# Supplementary Note: Sequential edits to a 70-residue minibinder against RNA 2',3'-cyclic phosphodiesterase

The target is RNA 2',3'-cyclic phosphodiesterase from an unclassified Candidatus Micrarchaeota archaeon.

Target sequence: MRLFLCFETPRLDELQSRVRNLGVHASYPKEFHCTLAFWGGEEPRKIIDALQGYSFKPFECVLKGTGFFPHERRPRVFWAGIESGGLLEVYEDLVERLGLEPGFTPHLTIARIKSGKNVEALRALARETQEKEWARFTVSELLLKKSVSTPNQGHEHETIFCVNACES

Starting binder sequence: SEEEVLELIRGFDAEALDNFFAALYYASRKGLSIEEEIERLERIARRKQSEEDAERLRRILEFYKENGGF

Here is the predicted structure of the unmutated complex.
Amino acid sequence: MRLFLCFETPRLDELQSRVRNLGVHASYPKEFHCTLAFWGGEEPRKIIDALQGYSFKPFECVLKGTGFFPHERRPRVFWAGIESGGLLEVYEDLVERLGLEPGFTPHLTIARIKSGKNVEALRALARETQEKEWARFTVSELLLKKSVSTPNQGHEHETIFCVNACES
Amino acid sequence: SEEEVLELIRGFDAEALDNFFAALYYASRKGLSIEEEIERLERIARRKQSEEDAERLRRILEFYKENGGF
Repeated sequence: MRLFLCFETPRLDELQSRVRNLGVHASYPKEFHCTLAFWGGEEPRKIIDALQGYSFKPFECVLKGTGFFPHERRPRVFWAGIESGGLLEVYEDLVERLGLEPGFTPHLTIARIKSGKNVEALRALARETQEKEWARFTVSELLLKKSVSTPNQGHEHETIFCVNACES
Repeated sequence: SEEEVLELIRGFDAEALDNFFAALYYASRKGLSIEEEIERLERIARRKQSEEDAERLRRILEFYKENGGF
């Protein structure tokens, strides 16, 4: 089963609309989230059992700046950055608890780029927004989701488990 | 060909695609080999019984080795 663990972010609809208005050939996520982990073929019960009883301290995130994966020269993903010390602590817990791989770049995907059409304009937008602060928010729950692709409506995500933060 | 690799990449779902390119970004910033990173991703996919993704990554790796990039 295709699964991912994530948290929700504030929406950046204005930024996403700017990219769309540049005429970039891309797909645009409808759901705004930061992915912590992805599984291409895993049993949900195994992950849910590993998350049983896990709780974390709520942490603050700052949505800031923009960038590309894998790089600006041939970009495939345009993202907004996420800065948070508390997030890195939670990620380390999850590495240990879930056996995740090291190497984590917190981000919010804004667009998935399909071709070079109008990409230079997108690079200019990225440079303009490189240091822009978009939002601040507190993360108080993590969501385990099942990923389902639909040809006519894009991606559908079903939440199958939730980890709630504990204030103390 | 490049078109063949792009078709392989389009075969990933959205989360897998983001994960693949984020891993290449990470490897590049750390001065790690892109080739070795793709090999690592392939082994992870096989270990997690995602054989379709593992085979896709193997073919992407072959293209990368033959052409020195994407």

None of these binders was made or assayed; the structures and the effects on binding are all computed.

## Leu24His

The first round replaced Leu24, in the binder's second helix, with histidine. In the starting design, Leu24 only just reached the target's Pro70. The edit was disfavored by the calculation, and the starting design remained the running best. His24 packed more fully against target Pro70, and binder Arg40 gained packing on target Glu101, but the neighboring Tyr25 lost its own packing on Pro70. A likely reason is that a polar ring suits this nonpolar contact less well than leucine does.

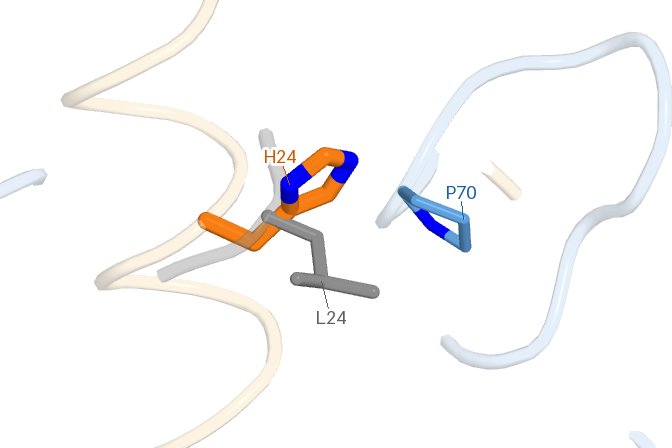
Leu24His in close-up, with the old side chain in gray, the new one in orange and the target's Pro70 in blue. Only one of the repeated predictions is pictured each time, with dashes for its possible hydrogen bonds; the discussion ignores those that don't recur across predictions.

## Phe21Tyr

This round changed Phe21, in the middle of helix 2, to tyrosine. The phenylalanine lay against the target's Phe69, Pro70, Arg76 and Val77. Predicted affinity increased, and Phe21Tyr was carried forward into the running best. Tyr21 kept all four of those contacts, while binder Ala14 lost its packing on target Arg112. The added hydroxyl may suit a surface that mixes nonpolar residues with a charged arginine, although no new hydrogen bond appeared in the model.

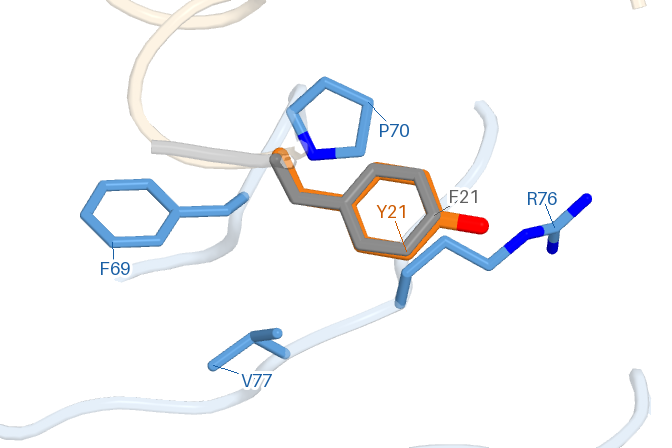
Phe21Tyr in close-up, with the target's Phe69, Pro70, Arg76 and Val77.

## Asn19Gln

Asn19, in the same helix, became glutamine, which is longer by one methylene group. The asparagine packed on the target's Phe38. By the model, the edited binder was less likely to bind, so Asn19 stayed in the running best. Gln19 still packed on Phe38. Nearby, Ala14 regained packing on target Arg112 and Asp18 gained packing on target Thr109, while Glu15 lost packing on target Thr35. These small exchanges do not explain the result.

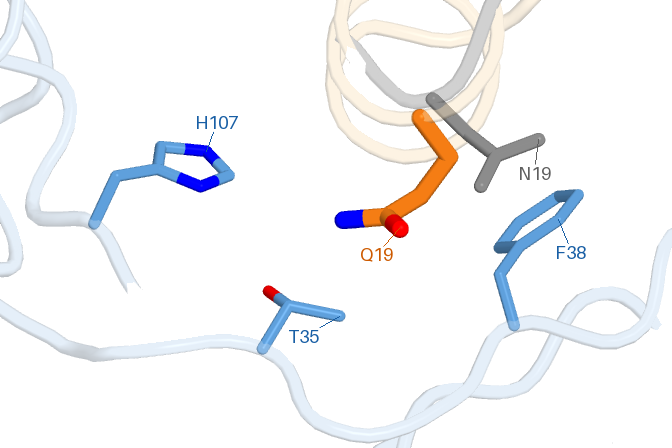
Asn19Gln in close-up, with the target's Thr35, Phe38 and His107.

## Asn19Gln with Gln49Phe

This round combined the same Asn19Gln edit with Gln49Phe, in the loop after helix 3. Asn19 packed on the target's Phe38, and Gln49 came only marginally near the target's Gly41. The pair was predicted to be advantageous, and both edits entered the running best. Phe49 packed on target Phe38 and Gly40, and Gln19 touched both Thr35 and Phe38. Binder Glu15 gained a salt bridge with target Arg112, while Asp13 lost one with target Arg2. Because Asn19Gln alone had been unfavorable against the same running best, the gain depended on Phe49, at least alongside Gln19. The probable benefit was a large aromatic side chain placed against target Phe38.

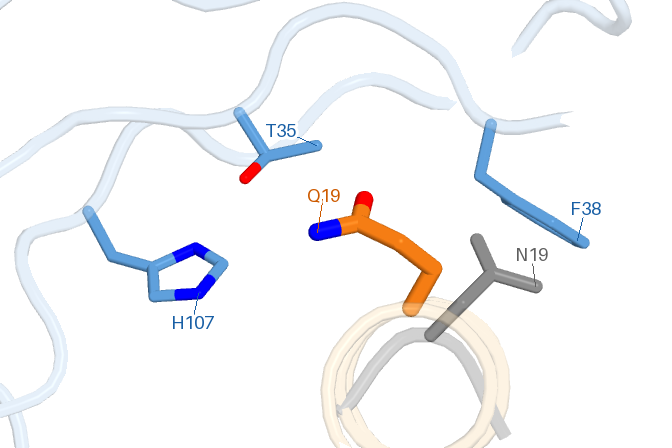
Asn19Gln in close-up, from the design that also carries Gln49Phe, with the target's Thr35, Phe38 and His107.

## Tyr26Leu

Tyr26, near the end of helix 2, was replaced with leucine. The tyrosine packed on the target's Gly103. The edit was predicted to be tolerated, with affinity essentially unchanged, and the running best kept Tyr26. Leu26 packed on the same glycine, and no other contact changed. Glycine has no side chain to engage, which may be why an aromatic and an aliphatic residue served about equally well here.

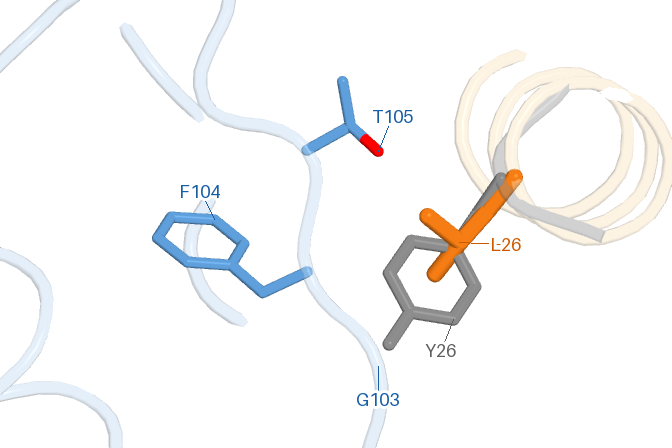
Tyr26Leu in close-up, with the target's Gly103, Phe104 and Thr105.

## Lys30Arg

Lys30, at the end of helix 2, was exchanged for arginine, preserving the positive charge. The lysine had no lasting contact with the target. The edit was expected to enhance affinity, and Lys30Arg joined the running best. Arg30 did not settle against the target either. Elsewhere, the side chain of binder Tyr64 formed a hydrogen bond with the backbone of target His71, and the backbone of binder Phe70 formed one with target Arg73; Tyr25 lost packing on target Thr105. The contacts do not show how residue 30 would have caused these distant changes, so the gain remains unexplained.

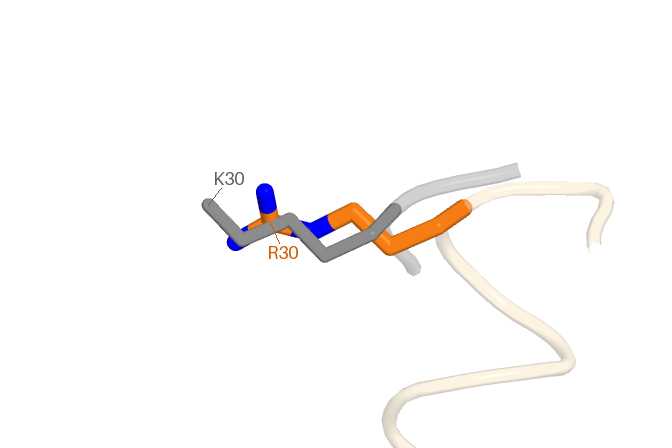
Lys30Arg in close-up, with no target residue close enough to be drawn.

## Phe63Met

Phe63, in helix 4, was changed to methionine. The phenylalanine sat at the margin of the interface, just within reach of the target's Arg74 and Arg76. Predicted affinity decreased sharply, and Phe63 was retained. Met63 made no steady target contact. Binder Glu2 gained a salt bridge with target Arg76, but Leu6 lost packing on target Lys114, Ala14 lost packing on target His155, and the backbone of Gly11 lost its hydrogen bond to target Arg2. The loss of an aromatic ring at position 63 may matter, but such slight direct contacts do not account for so large an effect.

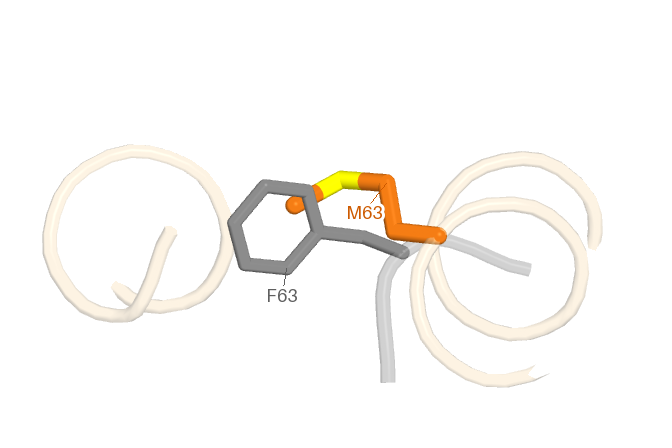
Phe63Met in close-up, with the old binder laid onto the new pose and no target residue close enough to be drawn.

## Gly11Lys

Gly11, at the end of helix 1, was replaced with lysine. The glycine's backbone was hydrogen-bonded to the target's Arg2. The calculation put the edited binder level with the running best, which was left unchanged. Lys11 lost the backbone bond and came only loosely near Arg2. Binder Asp13 gained a salt bridge with that same arginine, and Glu2 gained one with target Arg74, while Leu6 and Ala14 lost packing on target Lys114 and His155. The new salt bridges may have offset the losses, leaving little net change.

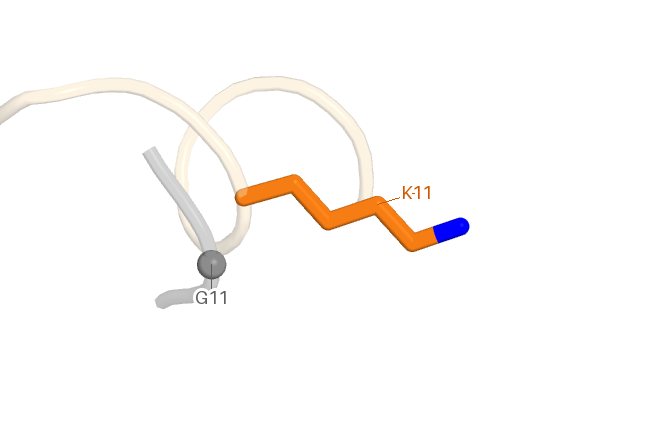
Gly11Lys in close-up, with no target residue close enough to be drawn.

## Val5Glu

Val5, in helix 1, became glutamate. The valine made no steady contact with the target. The edit was predicted to be severely damaging, and Val5 was kept. Glu5 formed salt bridges with target Arg74 and Arg76, and binder Glu2 also paired with Arg76. In exchange, the Gly11 backbone bond to target Arg2 disappeared, as did the packing of Glu15 on target His33 and of Phe20 on target Phe38. The added charge pairs evidently did not compensate in the model; one possibility is that a charged side chain suits this position in the binder less well than a nonpolar one.

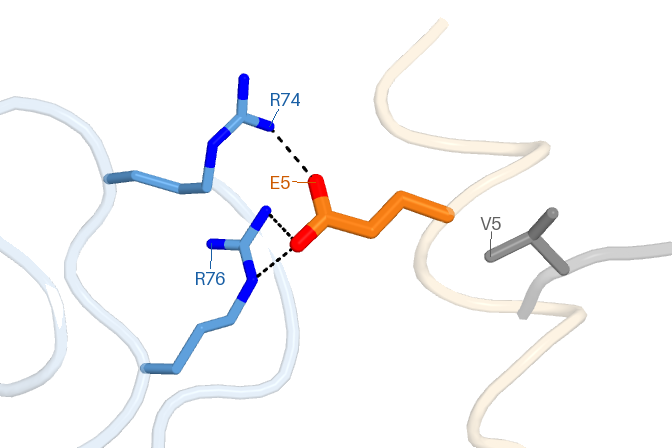
Val5Glu in close-up, with the old binder laid onto the new pose and the target's Arg74 and Arg76.

## Lys48His

Lys48, at the end of helix 3, was changed to histidine. The lysine side chain packed on the target's Phe38 and hydrogen-bonded to its backbone, while the lysine's own backbone bonded with the backbones of target Gly40 and Gly41. This edit was expected to reduce affinity greatly, and the running best stood. His48 kept the side-chain bond to the Phe38 backbone and added one to the backbone of Glu101, but its packing moved from Phe38 to target Leu100 and the backbone bond with Gly41 was lost. The shorter side chain probably could not reproduce lysine's combination of packing and hydrogen bonding at Phe38.

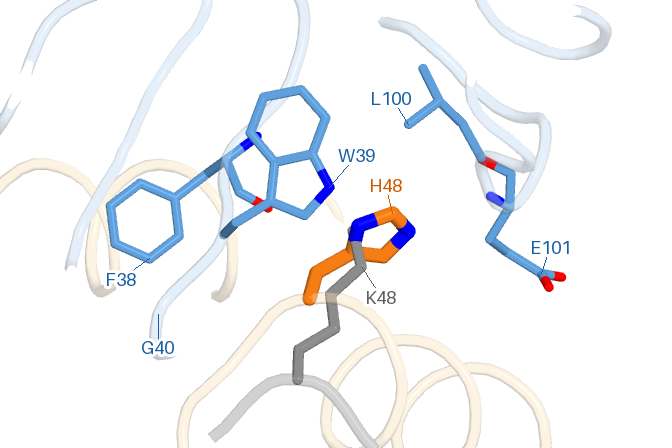
Lys48His in close-up, with the target's Phe38, Trp39, Gly40, Leu100 and Glu101.

## Val5Glu with Ser28His

Here Val5Glu was paired with Ser28His, in helix 2. Val5 had no steady target contact, and Ser28 was only faintly in touch with the target's His71. The double edit was strongly disfavored by the calculation, and neither change was kept. His28 packed on and hydrogen-bonded to target His71, and Glu5 again formed salt bridges with target Arg74 and Arg76. The Gly11 backbone bond to target Arg2 was lost, as it was with Val5Glu alone. The new contacts of His28 did not rescue the unfavorable glutamate, and the effect of Ser28His by itself remains unknown.

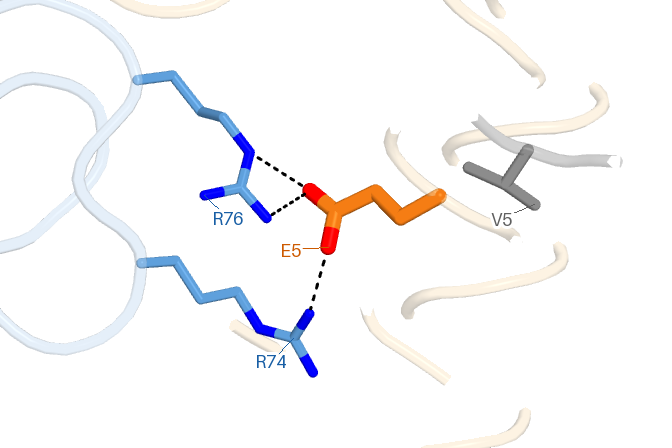
Val5Glu in close-up, from the design that also carries Ser28His, with the old binder laid onto the new pose and the target's Arg74 and Arg76.

## Glu2Asn with Phe70Ile

This round joined Glu2Asn, near the start of helix 1, to Phe70Ile, at the binder's C-terminus. Glu2 lay at the fringe of contact with the target's Lys114 and Ser115. Phe70 packed on the target's Pro70 and His71, and its backbone bonded to target Arg73. Predicted affinity decreased, and the running best retained both original residues. Asn2 formed a hydrogen bond with target Arg76, and Ile70 preserved the contacts of Phe70. The loss of negative charge at position 2, beside a basic surface, may have contributed, but the two edits were not separated.

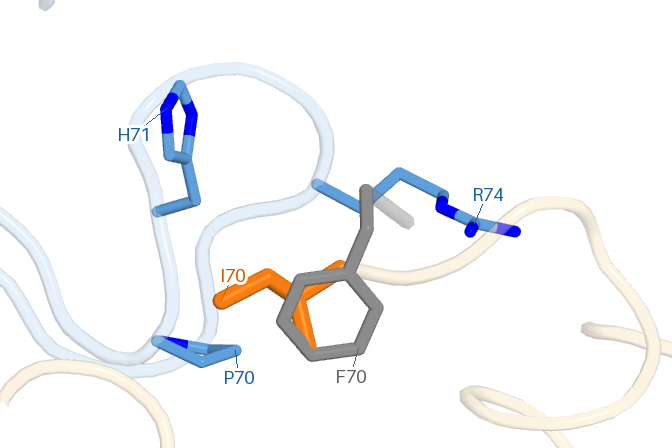
Phe70Ile in close-up, from the design that also carries Glu2Asn, with the target's Pro70, His71 and Arg74.

## Phe12Asp with Lys48Asp

Two aspartates were introduced together: Phe12Asp, in the loop after helix 1, and Lys48Asp. Phe12 lightly approached the target's Arg2 and Ser149, while Lys48 held Phe38, Gly40 and Gly41 as before. The pair was predicted to be highly damaging, and the running best did not change. Asp12 made only loose approaches to the target. Asp48 still packed on Phe38 and its side chain bonded to the backbone of Gly40, but the bond to the Phe38 backbone was gone. Losing lysine's length and positive charge is a plausible part of the cost, though Phe12Asp may have contributed too.

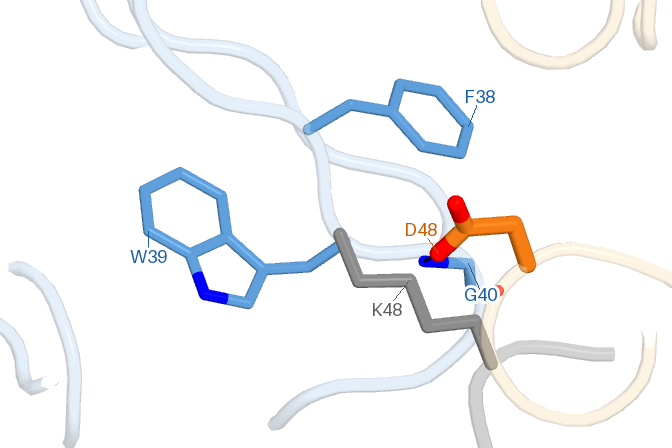
Lys48Asp in close-up, from the design that also carries Phe12Asp, with the old binder laid onto the new pose and the target's Phe38, Trp39 and Gly40.

## Leu24Glu

Position 24 was edited again, this time from leucine to glutamate. In the running best, Leu24 packed on the target's Pro70. By the model, the edited design was less likely to bind, and Leu24 stayed. Glu24 kept the packing on Pro70 and added a salt bridge with target Arg74, but the binder shifted on the target, and the contacts of Leu6 with Lys114, Ala14 with His155 and the Gly11 backbone with Arg2 were lost. As with histidine, a polar side chain probably suited the spot beside proline less well than leucine.

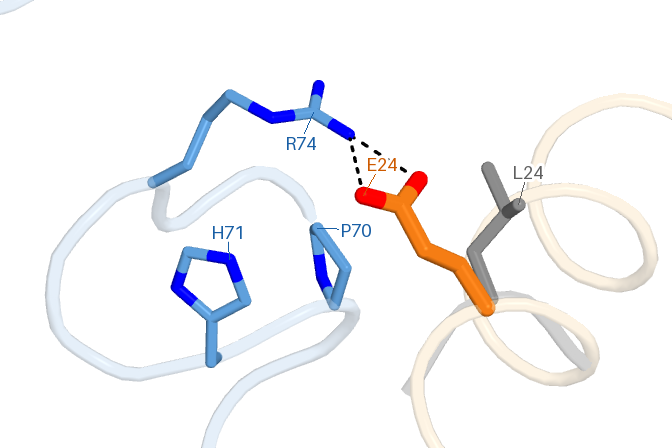
Leu24Glu in close-up, with the target's Pro70, His71 and Arg74.

## Ala16Asn with Lys48Thr

Ala16Asn, in helix 2, was combined with Lys48Thr. Ala16 packed on the target's Phe38, the residue also engaged by Lys48. Affinity was predicted to fall steeply, and both edits were dropped. Asn16 still packed on Phe38, but Thr48 kept only the backbone bond with target Gly40, and the binder shifted in its site. Threonine is probably too short to replace lysine's contacts at Phe38; the share of the loss due to Ala16Asn cannot be determined.

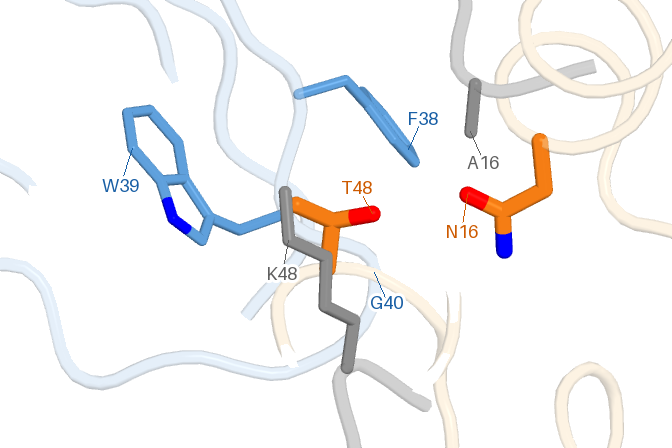
Lys48Thr and Ala16Asn in close-up, with the target's Phe38, Trp39 and Gly40.

## Phe63Ser

Phe63 was edited to serine, a much smaller and polar residue. The phenylalanine remained at the edge of contact with the target's Arg74 and Arg76. The calculation strongly disfavored the edit, and Phe63 was kept. Ser63 made no steady target contact, and the Gly11 backbone bond to target Arg2 was lost along with the packing of Ala14 on His155 and Glu15 on His33. Serine and methionine both lack an aromatic ring, which fits the two outcomes, but the direct contacts again seem too slight to explain the size of the loss.

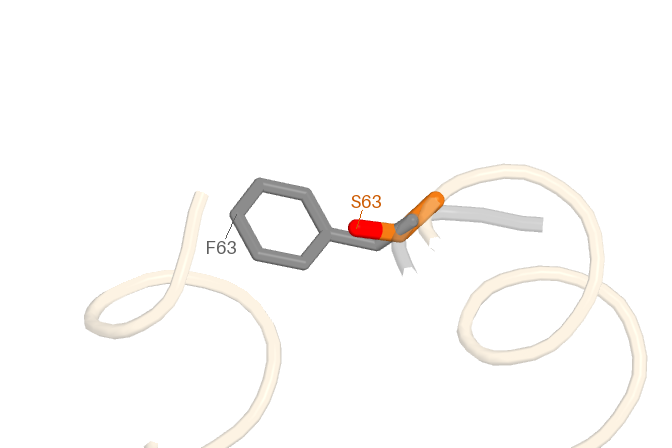
Phe63Ser in close-up, with the old binder laid onto the new pose and no target residue close enough to be drawn.

## Overall best design

The overall best design carried Phe21Tyr, Asn19Gln, Gln49Phe and Lys30Arg. Its predicted affinity was far higher than that of the starting design.

Final binder sequence: SEEEVLELIRGFDAEALDQFYAALYYASRRGLSIEEEIERLERIARRKFSEEDAERLRRILEFYKENGGF

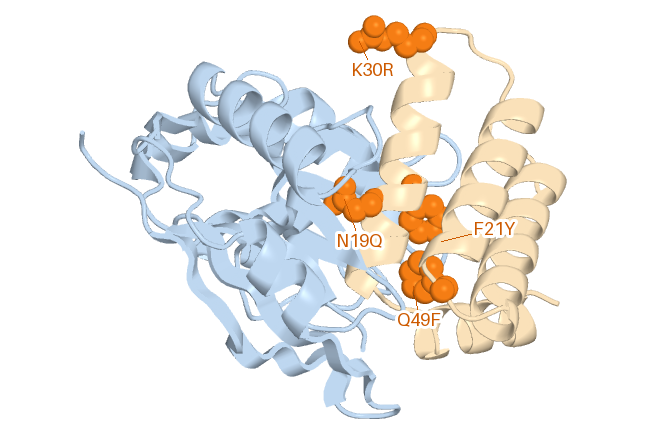
The whole final complex, with the target in pale blue, the binder in pale orange and the side chains that differ from the start as orange spheres.

## What this target wants from a binder

The predictions favor a helix 2 with a nonpolar and aromatic face against the target's Phe69 and Pro70. Tyrosine was preferred to phenylalanine at position 21, Tyr25 packed alongside it, and leucine was preferred to histidine or glutamate at position 24. At position 26, tyrosine and leucine were about equal.

Around target Phe38, the predictions favor Phe49 together with Gln19; Gln19 without Phe49 was unfavorable. They also favor Lys48, which both packs on Phe38 and bonds to its backbone. Histidine there was strongly unfavorable, as were the double edits containing aspartate or threonine.

The target's basic residues call for well-placed acids. In the final model, Glu15 and Asp18 paired with target Arg112, and Asp53 with target Arg2. More acid was not automatically better: Glu5 and Glu24 both reached target arginines, yet both were unfavorable. Position 5 is best left as valine.

Phe63 is worth keeping despite its slight target contact, since methionine and serine were both strongly unfavorable. Arg30 was favored over lysine for reasons the contacts do not reveal. Gly11 tolerated lysine, and Glu2 and Phe70 are safer left alone, although their separate effects are unknown. Overall, the predictions favor keeping the contacts at Phe38 and Pro70 intact over adding isolated salt bridges to the target's arginines.